# An antibody Fv against a gammaproteobacterial DNA-binding protein

The site on this DNA-binding protein from Gammaproteobacteria posed a problem of mixed chemistry. Its helices presented tryptophan, phenylalanine and leucine alongside polar groups, an arginine and an aspartate-bearing tail. An antibody had to cover the oily surface while accommodating the charges around it.

Target sequence: MATTANVTTIPILSRPKQTAEHFQVSIMTLHRWSKQPGFPTPIKRGQIVLHDTSAIAVWLSGGDDK

Starting Fv: VH: QVQLQESGPGLVKPSETLSLTCTVSGGSISSSRGLWGWIRQPPGKGLEWIGSILFDETTNYNPSLKSRVTISVDTSKNQFSLKMNSMTAADTAVYYCARLRFYVNFGYGIHVSPVFDYWGQGTLVTVSS VL: QSALTQPPSVSGAPGQRVAISCTGSSANIGAGYAVHWYQQLPRTAPKLLIYGSSIRASGVPDRFSGSQSGTSASLVITGLQPEDEADYFCQSYDYSLRVNVFGTGTKVTVL

Predicted structure:
């Protein structure tokens, strides 16, 4: 079942290179994050991969956001 | 709640290296996947971001300081540290450690910016012969 | 070393309204980066007050509000109280310098 964690957030989508730039990390670092448990699943449409930047920000805080 | 406490020497001689440690309690550096940083404030002046470190040890430094700054983490002690080489009188300041979070907004595109949501009490470092 | 420009001081009587401006550039606030605000009480560390330009941090009274437009942001304190006497700093991100930039700071005095 899809998670309800995003009930109060709207996805903000960007491609992998732009996503890495937004978080000030390398594309290799973003790739390493994507292998870790709980990393937000990207949306894939054909060859296009889109990350939810809002979900990644929450994931980086460990879900402990006040 | 997360709490941060700076520790280290209050006096550093010119040209020597500053070494500060931030001890985190009420949360775990490794499990929270947080962003941790250092900021300084010269007496009576404003705030300057020094740098930050992610849970996976990825670092970002203020370009004006990058050549002499190293930030590291020791997850076994739940601590992160600052080293700053070649100290001068201009580096005299209160040094703060902080927990940062990413804020994401959409306007003229996607914008991600750190916010400093928890701060340590600060420690004064004086550079004097 | 870019900084966001704030007035050095503002003052008001108890119960009055004061406003603090924060002026940046097209590389930070003008590019659409949010503005965060910190309160620094005398001899204490800064504390997060407003994030995302207008969202109050936990425990912050609703007499504090923020907004952003163009290359500038504003922090407004209504119903000014003696305990609001502090330094206030804005902060944003500058994408061209790749720096978390802070404002020059504003001292609020309660008369």
């Amino acid at each position: 079942m899809a998670t309800t964690a995003n009930v109060t957030t709207i996805p903000i989508l960007s491609r992998p290179k732009q996503t890495a730039e937004h978080f000030q990390v390398s594309i290799m670092t973003l790739h390493r994050w994507s292998k870790q448990p709980g990393f937000p699943t990207p949306i894939k449409r054909g060859q296009i991969v889109l990350h939810d930047t809002s979900a990644i920000a929450v994931w980086l805080s460990g879900g402990d956001d006040k | 709640q997360v709490q941060l406490q700076e520790s280290g020497p209050g006096l550093v001689k010119p040209s020597e290296t500053l070494s500060l440690t931030c001890t985190v309690s009420g949360g775990s550096i490794s499990s929270s996947r947080g962003l941790w940083g250092w900021i300084r404030q010269p007496p009576g002046k404003g705030l300057e971001w020094i740098g930050s470190i992610l849970f996976d040890e990825t670092t970002n430094y203020n370009p004006s300081l990058k050549s002499r700054v190293t930030i590291s983490v020791d997850t076994s002690k739940n601590q992160f540290s600052l080293k700053m080489n070649s100290m001068t009188a201009a580096d005299t300041a209160v040094y703060y450690c902080a927990r940062l979070r990413f804020y994401v907004n959409f306007g003229y595109g996607i914008h991600v910016s750190p916010v400093f949501d928890y701060w340590g009490q600060g420690t004064l470092v004086t550079v004097s012969s | 070393q870019s900084a966001l420009t704030q007035p050095p001081s503002v003052s008001g009587a108890p119960g009055q309204r004061v406003a603090i401006s924060c002026t940046g550039s097209s590389a930070n606030i003008g590019a659409g980066y949010a503005v965060h605000w910190y309160q620094q009480l005398p001899r204490t560390a800064p504390k997060l007050l407003i994030y995302g330009s207008s969202i109050r941090a936990s425990g912050v009274p609703d007499r504090f509000s923020g907004s952003q437009s163009g290359t500038s942001a504003s922090l407004v304190i209504t119903g000014l109280q003696p305990e609001d006497e502090a330094d206030y700093f804005c902060q944003s991100y500058d994408y061209s310098l790749r720096v978390n930039v802070f404002g020059t700071g504003t001292k609020v005095t309660v008369l």

All structures and outcomes were computed, and none was confirmed by experiment. Residues were numbered sequentially along each chain, without an antibody numbering scheme. Each step tested one mutation against the baseline, the best design up to that point.

## CDR-H2 and the neighbouring light-chain contact

Step 1 made heavy-chain p.Leu54Glu, replacing a CDR-H2 leucine that rested against target Trp33. Where this mutation was made, predicted affinity fell sharply, and the baseline stood. The variant could not be placed reliably on the target. Burying a carboxylate against an indole ring was probably too costly.

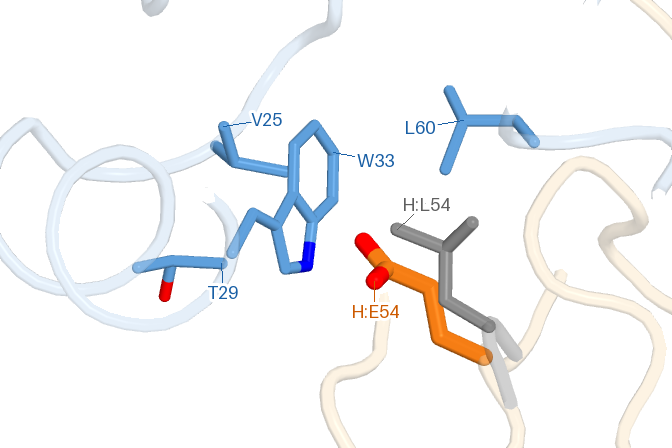
Heavy-chain p.Leu54Glu is overlaid on the earlier pose, with the old side chain gray, the new one orange, and target Val25, Thr29, Trp33 and Leu60 blue. Here and below, any dashes link polar atoms that lie close in one sampled model; a bond that most other predictions lack is treated as absent in the text.

Step 2, light-chain p.Tyr93Trp, enlarged a CDR-L3 ring that lay against target Gln24. The effect on predicted binding was negative, so tyrosine stayed. Tryptophan still touched Gln24, and the contacts did not explain the loss.

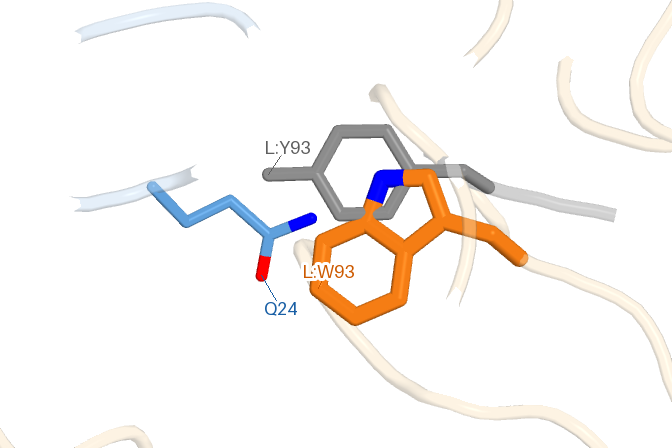
Light-chain p.Tyr93Trp is shown beside target Gln24.

Step 3 brought heavy-chain p.Phe55Trp to CDR-H2, where phenylalanine nestled among target Trp33, Trp59 and Leu60. The mutation was worth a look because it hardly moved predicted binding, though it was not kept. Tryptophan reached the same partners, while a backbone hydrogen bond between heavy-chain Gly34 and target Leu60 disappeared. The patch apparently accepted a larger ring without rewarding it.

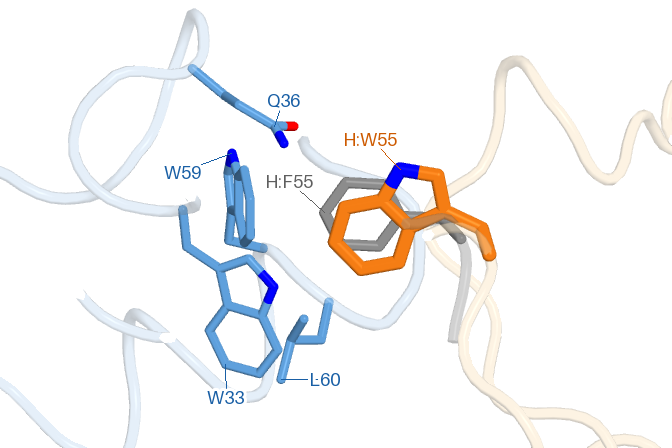
Heavy-chain p.Phe55Trp is shown with target Trp33, Gln36, Trp59 and Leu60.

Step 4, heavy-chain p.Thr58Ala, trimmed a CDR-H2 threonine that grazed target Val25 and Thr29. Under this variant, the modelled interaction was essentially unaffected, and threonine was retained. Alanine brushed only Thr29. Elsewhere, heavy-chain Asp56 gained a salt bridge to target Arg32, and heavy-chain Ile110 reached target Thr53. The threonine seemed to contribute little in this pose.

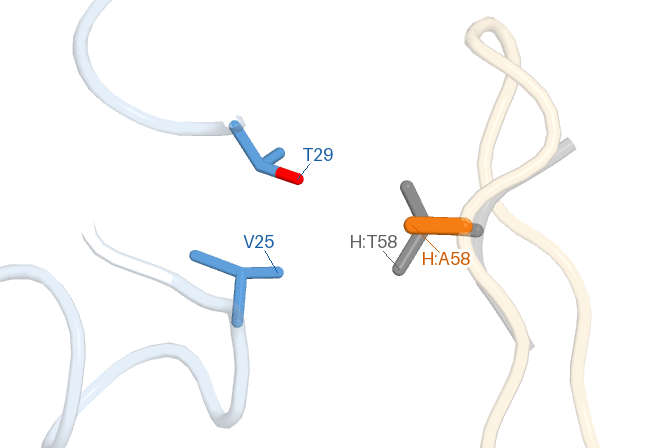
Heavy-chain p.Thr58Ala is shown near target Val25 and Thr29.

## CDR-H3 and CDR-H1

Step 5 made heavy-chain p.Tyr118Asp at a CDR-H3 position with no persistent target contact. Here the mutation kept predicted binding steady, and the baseline was unchanged. Aspartate found no lasting partner either, which probably explained the tolerance.

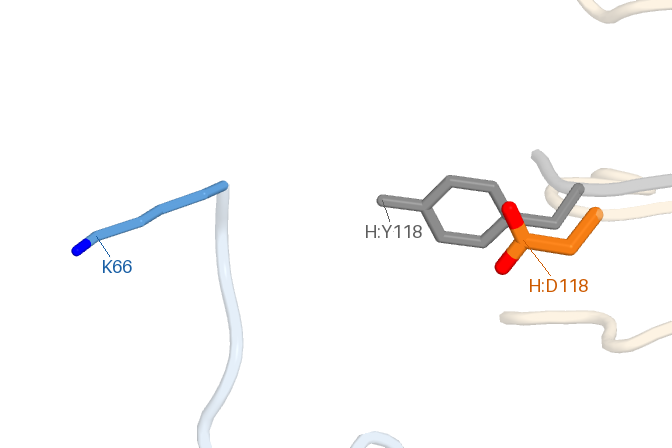
Heavy-chain p.Tyr118Asp is shown with target Lys66.

Step 6, heavy-chain p.Ile110Thr, altered a CDR-H3 residue seated against target Ile12, Ser14 and His22. Where threonine was introduced, predicted affinity dropped, so isoleucine stayed. In a shifted pose, threonine kept Ile12 and His22, lost Ser14, and hydrogen-bonded to His22 through its own backbone. That bond apparently could not compensate for a smaller nonpolar surface.

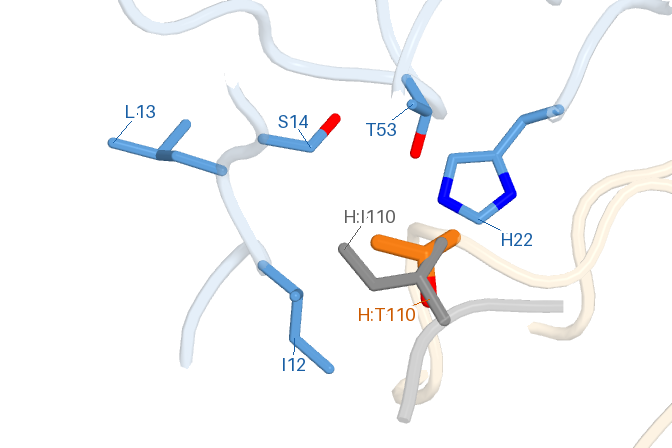
Heavy-chain p.Ile110Thr is shown among target Ile12, Ser14, His22 and Thr53.

Step 7 made heavy-chain p.Arg33His in CDR-H1, where arginine touched target Trp59 and Leu60 and hydrogen-bonded to the Trp59 backbone. The effect on computed binding was neutral, and the mutation was set aside. Histidine preserved both interactions with Trp59 but lost Leu60, as did heavy-chain Gly34. As the pose moved, heavy-chain Phe55 met target Gln36, heavy-chain Asp56 paired with target Arg32, and heavy-chain Thr58 hydrogen-bonded to target Thr29. Gains and losses may have cancelled.

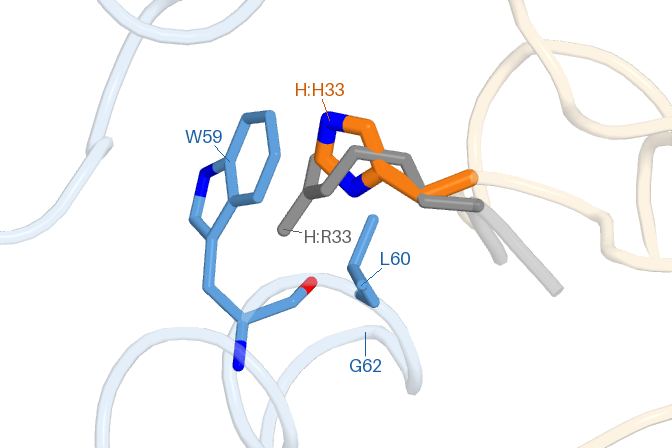
Heavy-chain p.Arg33His is shown beside target Trp59, Leu60 and Gly62.

Step 8, heavy-chain p.Arg101Asp, reversed the charge of a CDR-H3 residue that formed a salt bridge with target Asp65. The mutation merited attention because it severely impaired predicted binding, and it was discarded. No dependable pose emerged. Attraction to the target's aspartates had probably become repulsion.

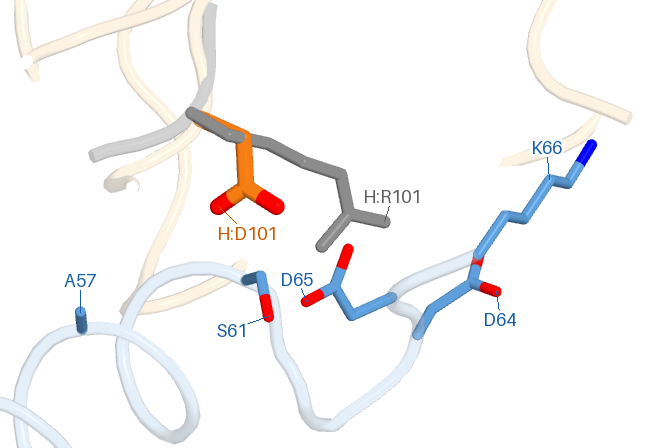
Heavy-chain p.Arg101Asp is overlaid on the earlier pose near target Ser61, Asp64, Asp65 and Lys66.

## Around the target's Gln24 and His22

Step 9 made heavy-chain p.Asn60Trp in CDR-H2, where asparagine hydrogen-bonded to the backbone of target Gln24. Under this variant, interaction with the target was predicted to be favoured, and it became the baseline. Tryptophan hydrogen-bonded to the backbones of target Phe23 and Gln24 and lay against Gln24, Val25 and Trp33. The indole probably helped by combining a hydrogen-bond donor with a broad nonpolar face.

The pose also shifted. Heavy-chain Leu35 and Leu54 took over contact with target Leu60 from heavy-chain Arg33 and Phe55, and the latter also left target Trp33. Heavy-chain Asp56 gained the salt bridge to target Arg32, although that pairing had appeared before without a net benefit.

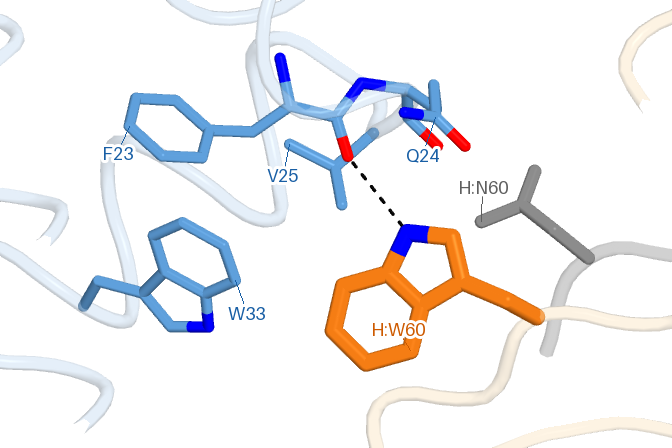
Heavy-chain p.Asn60Trp is shown with target Phe23, Gln24, Val25 and Trp33.

Step 10, heavy-chain p.Ile110Ser, replaced an isoleucine that now touched target Ile12, His22 and Thr53. Here the mutation lowered predicted binding and was not carried forward. Serine hydrogen-bonded to His22 through both backbone and side chain and kept Thr53, but lost Ile12. As with threonine, polar bonding seemed a poor substitute for isoleucine's fit.

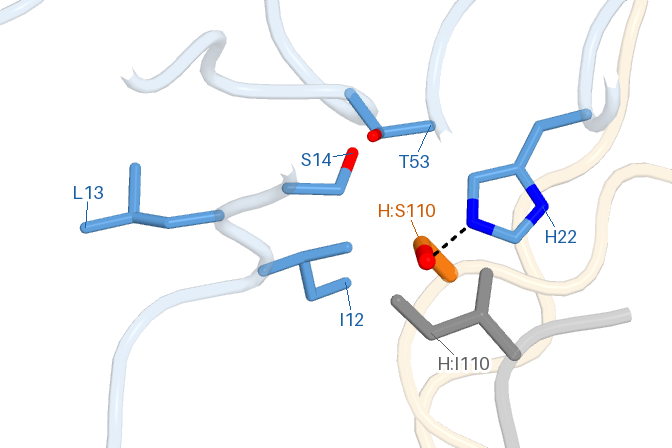
Heavy-chain p.Ile110Ser is shown among target Ile12, Ser14, His22 and Thr53.

## CDR-L2 and the base of CDR-H3

Step 11 made light-chain p.Ala57Arg at a CDR-L2 position that did not consistently touch the target. Where arginine was added, predicted affinity was preserved, and the baseline stood. The longer side chain found no stable partner, presumably because it lay too far away.

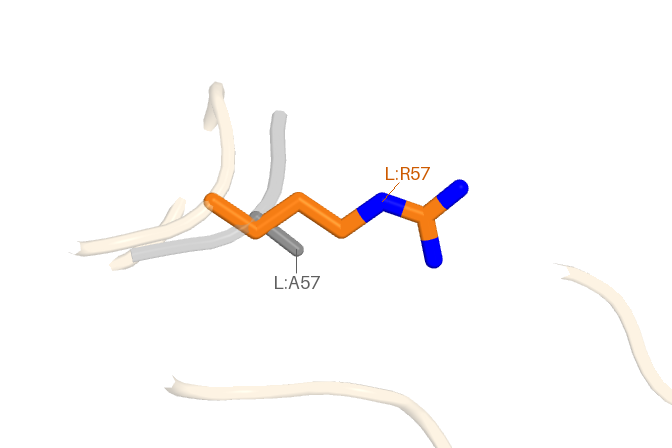
Light-chain p.Ala57Arg is shown with no target residue near enough to draw.

Step 12, heavy-chain p.Arg99Ser, shortened a residue near the base of CDR-H3 that likewise lacked a steady target contact. The effect on predicted binding was strongly negative, so arginine stayed. Serine made no lasting contact, but the pose moved, separating heavy-chain Leu35, Trp60 and Ile110 from their packing partners, target Leu60, Gln24 and Thr53 respectively. Arginine may have supported the loop's shape or attracted the target's aspartates from a distance.

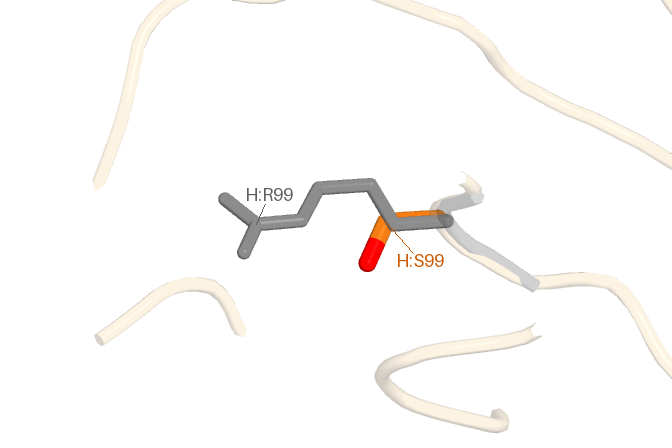
Heavy-chain p.Arg99Ser is shown with the old binder overlaid on the new pose and no target residue within drawing range.

## Across the heavy-chain loops

Step 13 made heavy-chain p.Thr58Glu. In this baseline, the CDR-H2 threonine sat against target Thr29 and Trp33 and hydrogen-bonded to Arg32 and Trp33. Under the variant, the modelled interaction was heavily disfavoured, and threonine was retained. Glutamate instead touched target Val25 and Ser26 and hydrogen-bonded to Ser26 and Thr29.

In the altered pose, heavy-chain Leu54 traded target Trp33 for Thr29, and heavy-chain Asp56 gained contacts with target Thr29 and Arg32. Heavy-chain Leu35 left target Leu60, and heavy-chain Ser32 lost its backbone bond to target Gly62. Since alanine had been tolerated, albeit in the earlier baseline, glutamate's length and charge were the likelier cause.

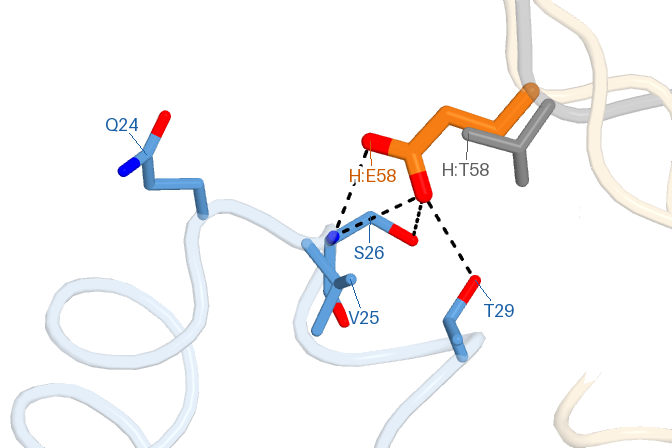
Heavy-chain p.Thr58Glu is shown near target Gln24, Val25, Ser26 and Thr29, with the old binder overlaid on the new pose.

Step 14, heavy-chain p.Ile110Leu, put an isomer in place of the CDR-H3 isoleucine touching target Ile12, His22 and Thr53. The mutation was notable because it greatly weakened predicted binding, and it was dropped. Leucine kept Ile12 and His22 and bonded to His22 through its backbone, but lost Thr53. Hydrophobicity alone thus seemed insufficient, and isoleucine's shape probably mattered, though the contacts did not explain so large a loss.

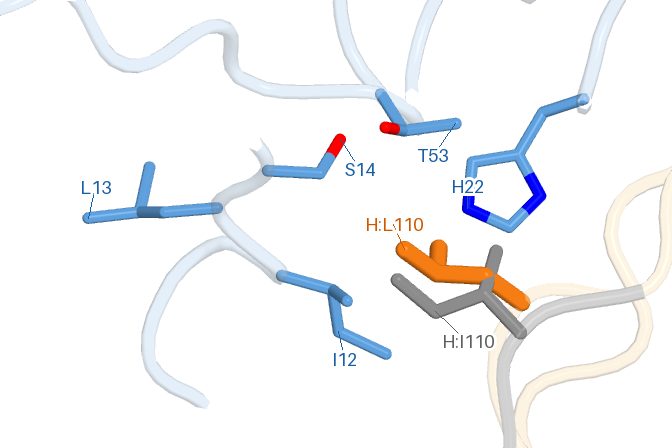
Heavy-chain p.Ile110Leu is shown among target Ile12, Ser14, His22 and Thr53.

Step 15 made heavy-chain p.Trp36Arg at a CDR-H1 position without a persistent target contact. Here the mutation raised predicted binding and entered the baseline. Arginine made no steady contact either, but the backbone of heavy-chain Val112 gained a hydrogen bond to target Gln24. The benefit was probably indirect, through loop repacking or added positive charge near target Asp65.

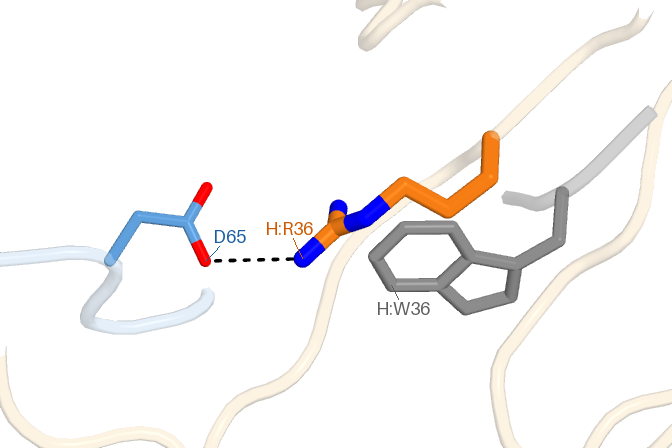
Heavy-chain p.Trp36Arg is shown with target Asp65.

## The whole interface

The best design carried heavy-chain p.Trp36Arg and p.Asn60Trp, with the light chain unchanged. It was predicted to bind far better than the starting Fv, and its interface was modelled with moderate confidence.

Final Fv: VH: QVQLQESGPGLVKPSETLSLTCTVSGGSISSSRGLRGWIRQPPGKGLEWIGSILFDETTWYNPSLKSRVTISVDTSKNQFSLKMNSMTAADTAVYYCARLRFYVNFGYGIHVSPVFDYWGQGTLVTVSS VL: QSALTQPPSVSGAPGQRVAISCTGSSANIGAGYAVHWYQQLPRTAPKLLIYGSSIRASGVPDRFSGSQSGTSASLVITGLQPEDEADYFCQSYDYSLRVNVFGTGTKVTVL

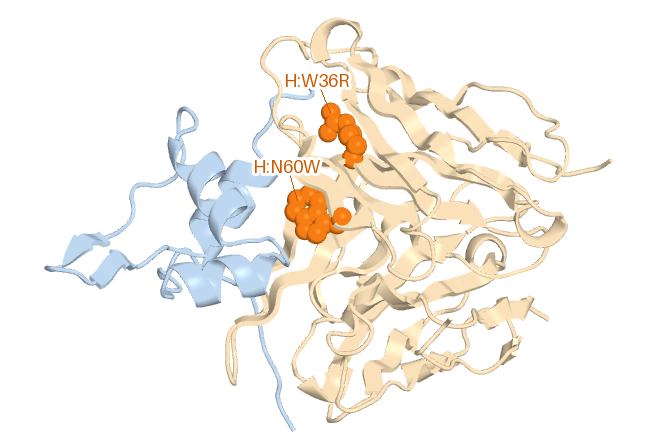
The final complex is shown with the target pale blue, the binder pale orange and the mutated side chains as orange spheres.

The predictions favoured a nonpolar cover over target Trp33, Trp59 and Leu60, supplied by heavy-chain Leu35, Leu54, Phe102 and an aromatic ring at position 55. They preferred tryptophan at heavy-chain 60, where it could both pack and hydrogen-bond, and tyrosine over tryptophan at light-chain 93. Against target Ile12 and His22, heavy-chain 110 did best as isoleucine, accompanied by the untested heavy-chain Val104, Phe106 and Val112. Heavy-chain Asp56 and a compact Thr58 met target Arg32 and Trp33.

The predictions also favoured arginine at heavy-chain 36, 99 and 101, although only Arg99 formed a salt bridge with target Asp65 in the final model. They argued against acidic side chains at heavy-chain 54, 58 and 101, against small polar residues or leucine at heavy-chain 110, and against assuming that a residue without direct contacts was free to change.